A protein surface made mostly of beta strands poses a mixed chemical problem: greasy side chains lie beside charged ones, and exposed backbone groups need hydrogen-bond partners. A helical binder has to satisfy all of these with side chains alone. The target here is a CYTH domain-containing protein from Carnobacteriaceae, and the starting design is a 68-residue minibinder.

Target sequence: MGTLIEKEIRTGLSEQDYHKLYQVFECQNRKKIMQENYYFDTKDFDLRHHQLGLRIRLDDIQAEYTLKEPLSDKQKLETTDILSLDDAKEHLTHGTFPKKHVSQKLDQYHIYDTDLCQIGSLKNERYEINTLQGLWVLDKSHFPNGISYELEFEYIHSTKPFFDFLETHAIPFQDIPTKLARAVSKL

Starting binder: MMSEPERLLAELLRLAVRYRESRDSRERAEIAREIERIRDRVRKDQSPMGRMAARIALRLLQQMDAEQ

Backbone model:
Amino acid sequence: MGTLIEKEIRTGLSEQDYHKLYQVFECQNRKKIMQENYYFDTKDFDLRHHQLGLRIRLDDIQAEYTLKEPLSDKQKLETTDILSLDDAKEHLTHGTFPKKHVSQKLDQYHIYDTDLCQIGSLKNERYEINTLQGLWVLDKSHFPNGISYELEFEYIHSTKPFFDFLETHAIPFQDIPTKLARAVSKL
Amino acid sequence: MMSEPERLLAELLRLAVRYRESRDSRERAEIAREIERIRDRVRKDQSPMGRMAARIALRLLQQMDAEQ
């Protein structure tokens, strides 16, 4: 699939606001996407030092090996290799990685597959609501140390619909760490 | 026979190639509008292929907007 720009903005949610938005989005009528996310870095935290995020994500149909690189405020470069579920499970079991677009990008940072290790994981329950202005994502994330809730908006042109939505539904904006940062944090 | 989301995904990929090869701003804008129409057609399709097509269309539009 290669490298594309991702534009997103997100807010943390209280449990009460998560359930409010579940009703607003009519999520009982939508596909619940169950995701398993596995995050990787080197022992020396080379990816963290470059502000990189590296994961293998599995859902009910396929897996993705993804590298996120910083580009600007609210924009990231997202390099993705699509995998079958069986290939992803085999890689996770053996500590190996696909040799495609992501590995080529990592080579540019002098980061090699043999140096990568799993640093965290989470299970996620996701609902996706595609509107003309962008993609709304409602997440309930299960970390080893707890549950968190968040709303994401992947925008095409503007973040204004996101803030208008929060105002309309009386949801306070809460800046929160990335799922990666939270998946590896200690209590 | 290819399903509608499979056909539309294939069209998205062809449009992405045409966009990268074009040096004409008017043609690039027309390609972006065609991708928007495809996204509008697939955005409510919750099948695996429909969700994939919608995601790819979104990423292409994000990329094209960032380059303007």
């Amino acid at each position: 699939m290669g490298t594309l720009i991702e534009k997103e903005i997100r807010t943390g949610l209280s449990e009460q606001d998560y359930h409010k938005l579940y009703q607003v989005f009519e999520c009982q009528n939508r596909k619940k996407i169950m995701q398993e996310n596995y995050y990787f870095d080197t022992k020396d935290f080379d990816l963290r030092h470059h502000q990189l995020g590296l994961r293998i994500r599995l859902d009910d149909i396929q897996a993705e090996y993804t590298l996120k690189e910083p580009l600007s405020d609210k924009q990231k470069l997202e390099t993705t290799d699509i995998l079958s579920l069986d290939d992803a499970k085999e890689h996770l079991t053996h500590g190996t990685f696909p040799k495609k677009h992501v590995s080529q990008k990592l080579d540019q940072y002098h980061i090699y597959d043999t140096d990568l290790c799993q640093i965290g994981s989470l299970k996620n329950e996701r609902y996706e609501i595609n509107t003309l202005q962008g993609l709304w994502v409602l997440d309930k994330s299960h970390f080893p140390n707890g549950i968190s809730y968040e709303l994401e908006f992947e925008y095409i042109h503007s973040t204004k619909p996101f803030f208008d939505f929060l105002e309309t539904h009386a949801i306070p904006f809460q800046d929160i760490p990335t799922k990666l940062a939270r998946a590896v944090s200690k209590l | 026979m290819m399903s509608e989301p499979e056909r539309l995904l294939a069209e998205l990929l062809r449009l992405a190639v045409r966009y990268r090869e074009s040096r004409d701003s008017r043609e690039r804008a027309e390609i972006a509008r065609e991708i928007e129409r495809i996204r509008d057609r697939v955005r409510k399709d919750q099948s695996p292929m429909g969700r994939m097509a919608a995601r790819i269309a979104l990423r292409l539009l994000q990329q094209m907007d960032a380059e303007q």

All structures and binding outcomes here come from computation, and none has been measured. Every mutation is in the binder. Each variant is built from, and compared with, the best design so far, and its mutations are kept only if it ranks higher.

## Two tyrosines and a leucine

The first variant changes arginine 43 to leucine, arginine 59 to tyrosine and glutamine 62 to tyrosine. Arg43 hydrogen-bonds to the backbone of target Asn130, Arg59 forms salt bridges with target Glu6, Glu78 and Glu154, and Gln62 hydrogen-bonds to the backbone of target Lys7 and Tyr155.

Predicted binding is greatly reduced, and no reliable complex emerges. Tyrosine cannot replace arginine's charge in an acidic cluster, though any of these mutations could be responsible.

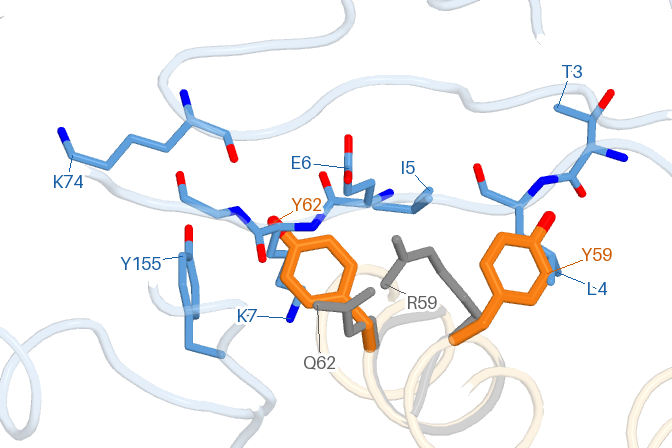
Glutamine 62 to tyrosine and arginine 59 to tyrosine, overlaid on the earlier pose near target Glu6, Lys7 and Tyr155, with old side chains gray, new ones orange and target residues blue. In every panel, a dashed line is a polar contact in that particular model; the description keeps to bonds found in a majority of the models.

## Rearranging charges

Next come arginine 43 to lysine, proline 48 to aspartate and glutamine 63 to arginine. Arg43 lies against target Asn130 and Leu132, Pro48 rests on target Ile61, and Gln63 hydrogen-bonds to the backbone of target Ile5.

This is a far poorer predicted binder, with no trustworthy placement. Putting charges beside the target's hydrophobic Ile61 and Ile5 may be costly.

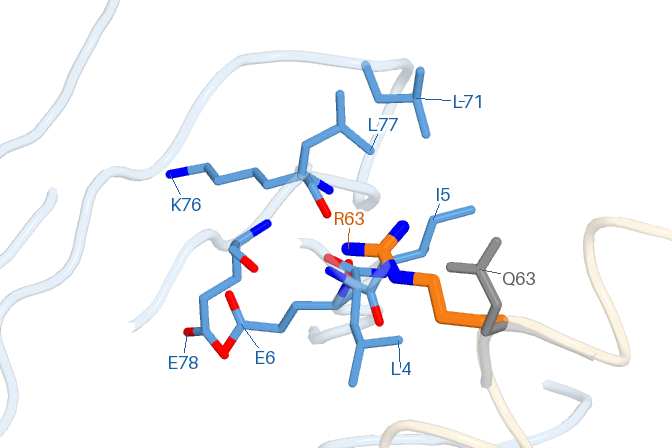
Glutamine 63 to arginine, overlaid on the earlier pose near target Leu4, Ile5 and Glu6.

## Positions 39 and 52

This variant takes arginine 39 to tyrosine and methionine 52 to arginine. Arg39 hydrogen-bonds to target Asn130 and the backbone of target Thr131 and Gly134, while Met52 only grazes target Gln62.

It ranks higher and becomes the best design so far. Tyr39 keeps the bonds to Asn130 and Thr131, and Arg52 makes no lasting contact. A stiffer side chain at 39 may offer those bonds more cheaply, but the mutations are not tested separately.

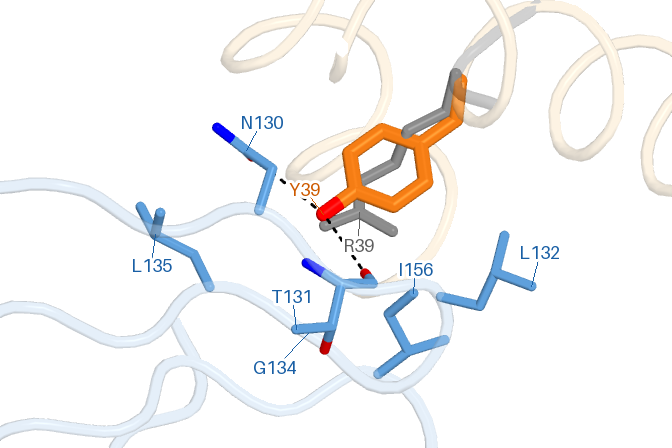
Arginine 39 to tyrosine beside target Asn130, Thr131 and Gly134.

## Shorter polar side chains

Here tyrosine 39 goes to histidine and glutamine 62 to asparagine. Tyr39 bonds to target Asn130 and Thr131, and Gln62 spans the backbone of target Lys7 and Tyr155.

The variant is far inferior by the score. His39 touches target Leu132 but makes neither of tyrosine's bonds. Asn62 bonds only to Tyr155, and the binder's Gln63 loses its bond to target Ile5. Both replacements are probably too short.

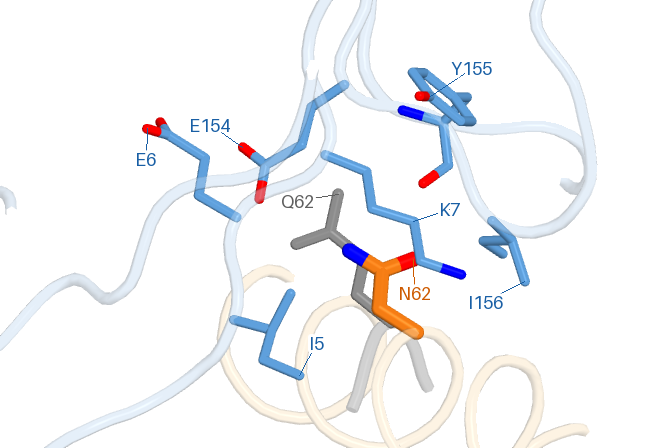
Glutamine 62 to asparagine near target Lys7 and Tyr155.

## Along the third helix

The mutations are arginine 51 to valine, leucine 58 to proline and aspartate 65 to asparagine. Arg51 pairs with target Asp60, Leu58 nestles against target Leu135 and Ile156, and Asp65 pairs with target Lys7.

Predicted binding drops sharply, and the binder cannot be placed with confidence. Two charges disappear, and a mid-helix proline probably disrupts the binder's backbone as well.

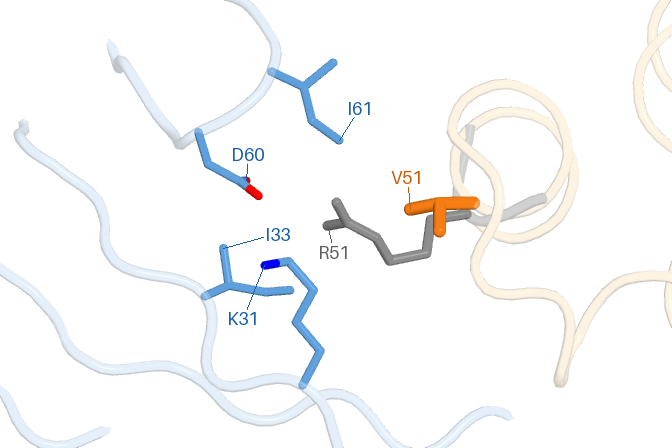
Arginine 51 to valine, overlaid on the earlier pose near target Lys31, Ile33 and Asp60.

## Two isoleucines and a histidine

Now arginine 43 goes to isoleucine, arginine 55 to histidine and methionine 64 to isoleucine. Arg43 lies along target Asn130, Thr131 and Leu132; the other two have no consistent partner.

The result is a better predicted binder, and all three mutations carry forward. Ile43 sits against Asn130 and Thr131, His55 hydrogen-bonds to target Glu128, and Ile64 makes no regular contact. The binder's Tyr39 loses its Asn130 bond, but its Arg51 now meets target Ile33 and forms salt bridges with target Asp59 and Glu128. This reorganized polar network may explain the gain, though no single mutation can claim it.

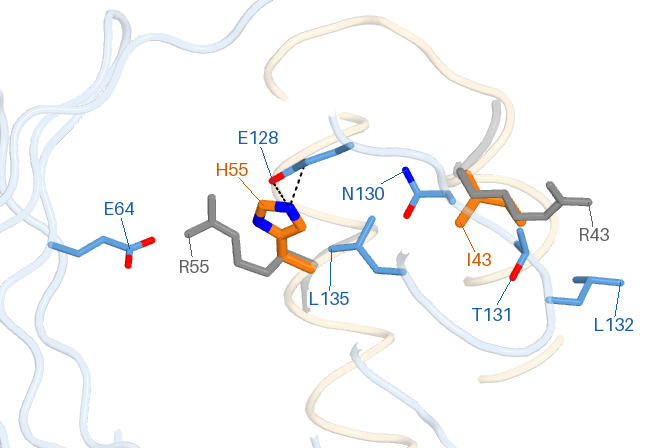
Arginine 43 to isoleucine and arginine 55 to histidine near target Glu128, Asn130 and Thr131.

## Two glutamates and an alanine

This variant changes aspartate 40 to glutamate, glutamine 46 to glutamate and glycine 50 to alanine. Only Asp40 has a regular partner, target Leu132.

Predicted binding is essentially unchanged, so the mutations are not kept. Glu40 still touches Leu132, Glu46 brushes target Arg30, and Ala50 gains no partner. These positions seem to tolerate modest changes.

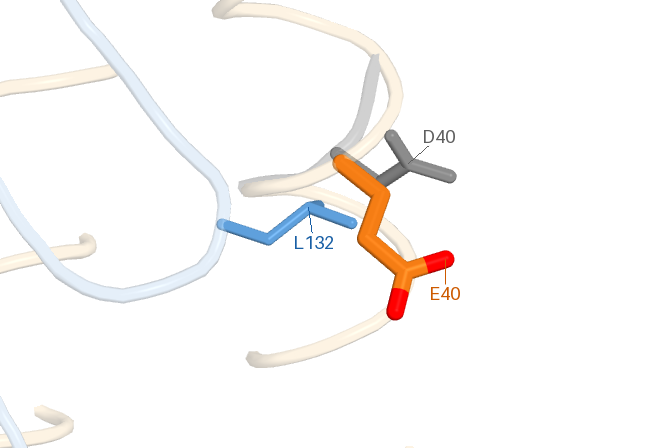
Aspartate 40 to glutamate beside target Leu132.

## Positions 35 and 54

Next are isoleucine 35 to threonine and alanine 54 to lysine. Ile35 makes no lasting target contact, and Ala54 just reaches target Asn130.

The variant ranks far lower. Lys54 presses against Asn130, while the binder's Tyr39 regains its bond to that residue and leaves target Leu132. The contacts do not explain so large a fall; crowding at 54 or a less stable binder are possibilities.

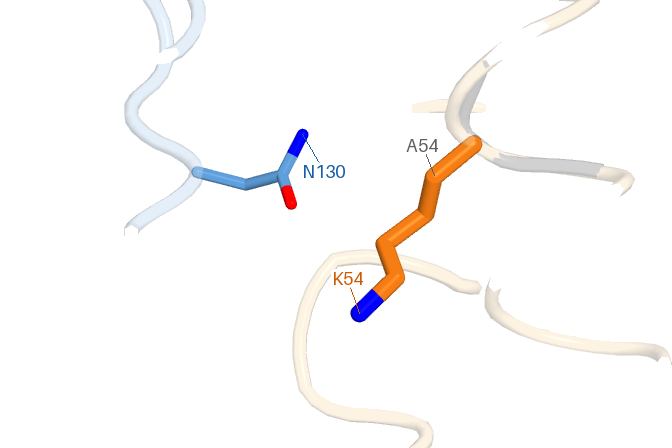
Alanine 54 to lysine beside target Asn130.

## Valine, leucine and asparagine

The mutations are isoleucine 43 to valine, arginine 51 to leucine and aspartate 65 to asparagine. Ile43 covers target Asn130 and Thr131, Arg51 pairs with target Asp59 and Glu128, and Asp65 binds target Lys7 and His157.

Predicted binding is much reduced. Val43 loses Thr131, Leu51 only skims the surface, and Asn65 keeps just a hydrogen bond to Lys7. The missing salt bridges are a likely cause.

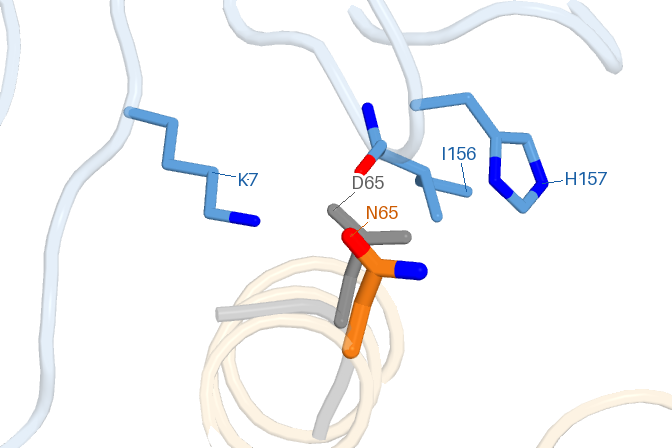
Aspartate 65 to asparagine near target Lys7 and His157.

## Positions 40 and 58

Aspartate 40 to glutamate returns, now with leucine 58 to glutamine. Asp40 touches target Leu132, and Leu58 sits against target Leu135 and Ile156.

This makes a much poorer predicted binder. Glu40 keeps its contact, while Gln58 bonds to the backbone of target Glu154 but loses Leu135. Since Glu40 was tolerated earlier, the likelier problem is a polar amide on a hydrophobic patch.

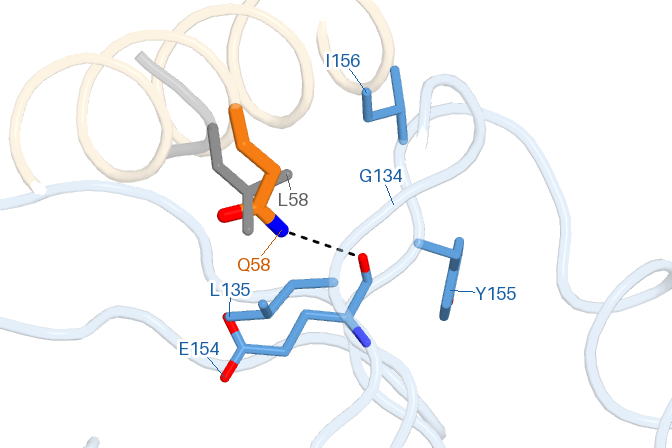
Leucine 58 to glutamine near target Leu135, Glu154 and Ile156.

## Swapping acid lengths

Here glutamate 34 goes to aspartate and aspartate 65 to glutamate. Glu34 has no consistent target partner, whereas Asp65 contacts target Lys7, Ile156 and His157.

The variant ranks lower. Glu65 holds His157 but loses Ile156 and the salt bridge to Lys7, suggesting that the charge must also be at the proper distance.

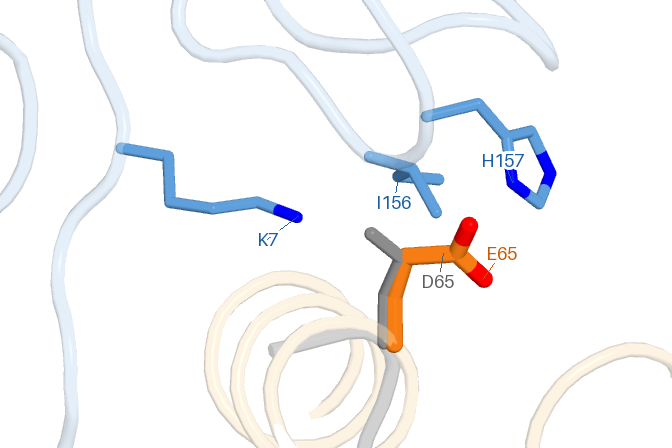
Aspartate 65 to glutamate near target Lys7, Ile156 and His157.

## A ring and a hydroxyl

This variant combines leucine 58 to phenylalanine with aspartate 65 to serine. Leu58 meets target Leu135 and Ile156, and Asp65 links target Lys7 and His157.

By the score, it is far inferior. Phe58 additionally reaches target Gly134 and Glu154, while Ser65 hydrogen-bonds to Lys7 and the Ile156 backbone but loses His157 and the salt bridge. Elsewhere, the binder's Pro48 leaves target Ile61 and its Arg51 leaves target Ile33 and Asp59, so the helix may have shifted.

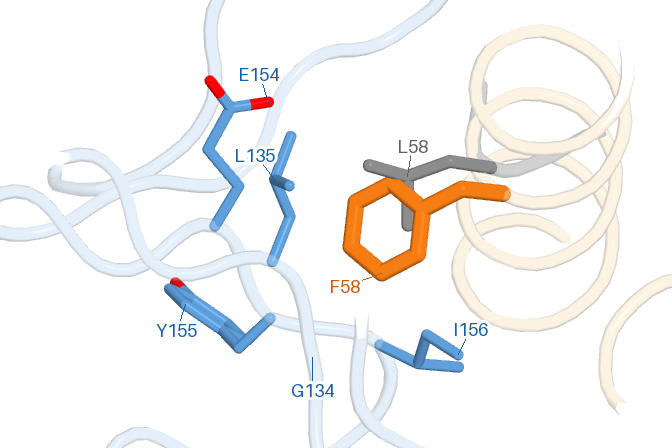
Leucine 58 to phenylalanine among target Gly134, Leu135, Glu154 and Ile156.

## Proline and alanine

Next come aspartate 40 to proline and leucine 58 to alanine, altering the residues that touch target Leu132 and the target's Leu135–Ile156 patch, respectively.

Predicted binding falls steeply. Pro40 still meets Leu132, but Ala58 hardly reaches Ile156, and the binder's Pro48 and Arg51 again lose contacts. An unfilled space at 58 and a proline-strained second helix could both contribute.

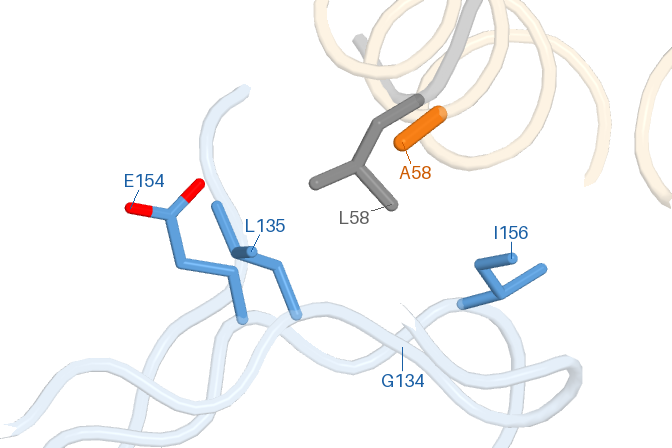
Leucine 58 to alanine near target Leu135 and Ile156.

## Polar for nonpolar

The mutations are isoleucine 43 to threonine and leucine 60 to glutamine. Ile43 rests on target Asn130 and Thr131, and Leu60 on target Leu4.

The variant ranks much lower. Thr43 loses Thr131, as valine did, and Gln60 only grazes Leu4. Both probably give up useful nonpolar contact.

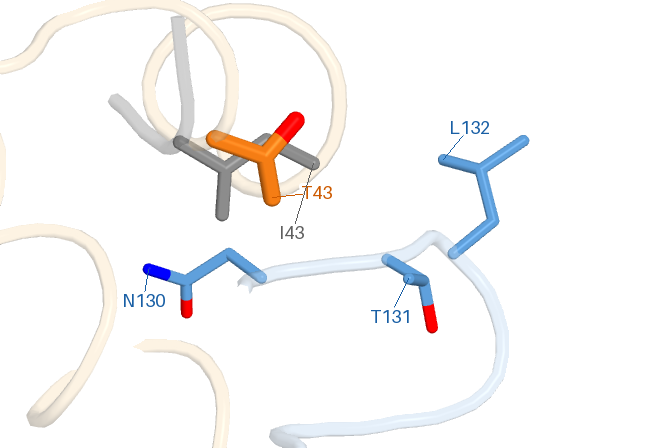
Isoleucine 43 to threonine near target Asn130 and Thr131.

## Positions 58 and 66

Leucine 58 to phenylalanine is paired this time with alanine 66 to methionine. Leu58 contacts target Leu135 and Ile156, while Ala66 lightly touches target Ile5 and Lys7.

It is a far poorer predicted binder, and no dependable complex forms. Both Phe58 variants fare badly, hinting that the ring is too bulky, though Met66 could also crowd the target.

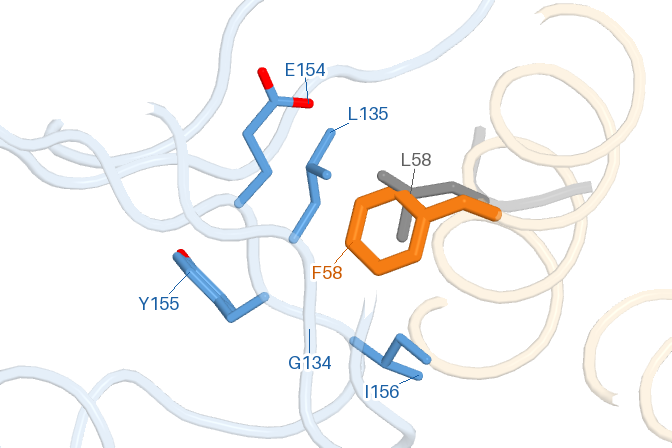
Leucine 58 to phenylalanine, overlaid on the earlier pose near target Leu135 and Ile156.

## What this target wants

The best design overall adds Tyr39, Ile43, Arg52, His55 and Ile64 to the starting binder. It ranks higher than the start, and its interface is predicted with confidence.

Final binder: MMSEPERLLAELLRLAVRYRESRDSRERAEIAREIERIYDRVIKDQSPMGRRAAHIALRLLQQIDAEQ

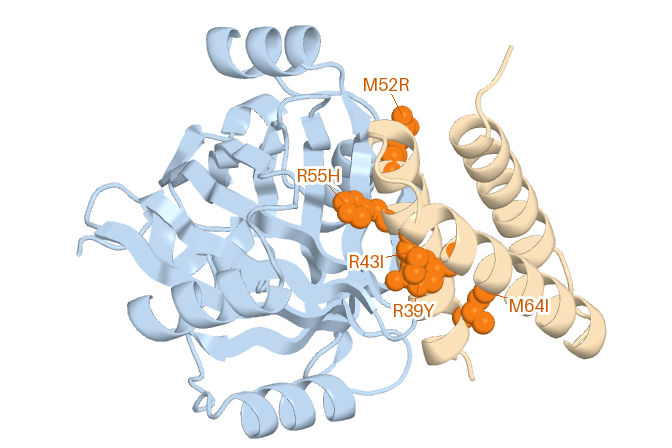
The final complex, with the target pale blue, the binder pale orange and side chains that differ from the start as orange spheres.

Because mutations always came in groups, preferences at single positions are inferences. The predictions favor a leucine-sized hydrophobe at binder position 58 against target Leu135 and Ile156, with Leu61 also on Ile156. Binder Leu60 covers target Leu4, and binder Pro48 covers target Ile61. On the second helix, Tyr39 and Ile43 suit the target's stretch from Asn130 to Leu132.

The favored polar side chains match in both charge and reach. Binder Arg59 faces target Glu6, Glu78 and Glu154; binder Arg51 faces target Asp59 and Glu128, with His55 also bonding to Glu128; and binder Asp65 meets target Lys7 and His157. Glutamines at 62 and 63 hydrogen-bond to the target's exposed backbone.

The predictions argue against removing those charges, changing the length of Gln62 or Asp65, shrinking Ile43, placing proline within a helix, or making position 58 smaller, larger or polar.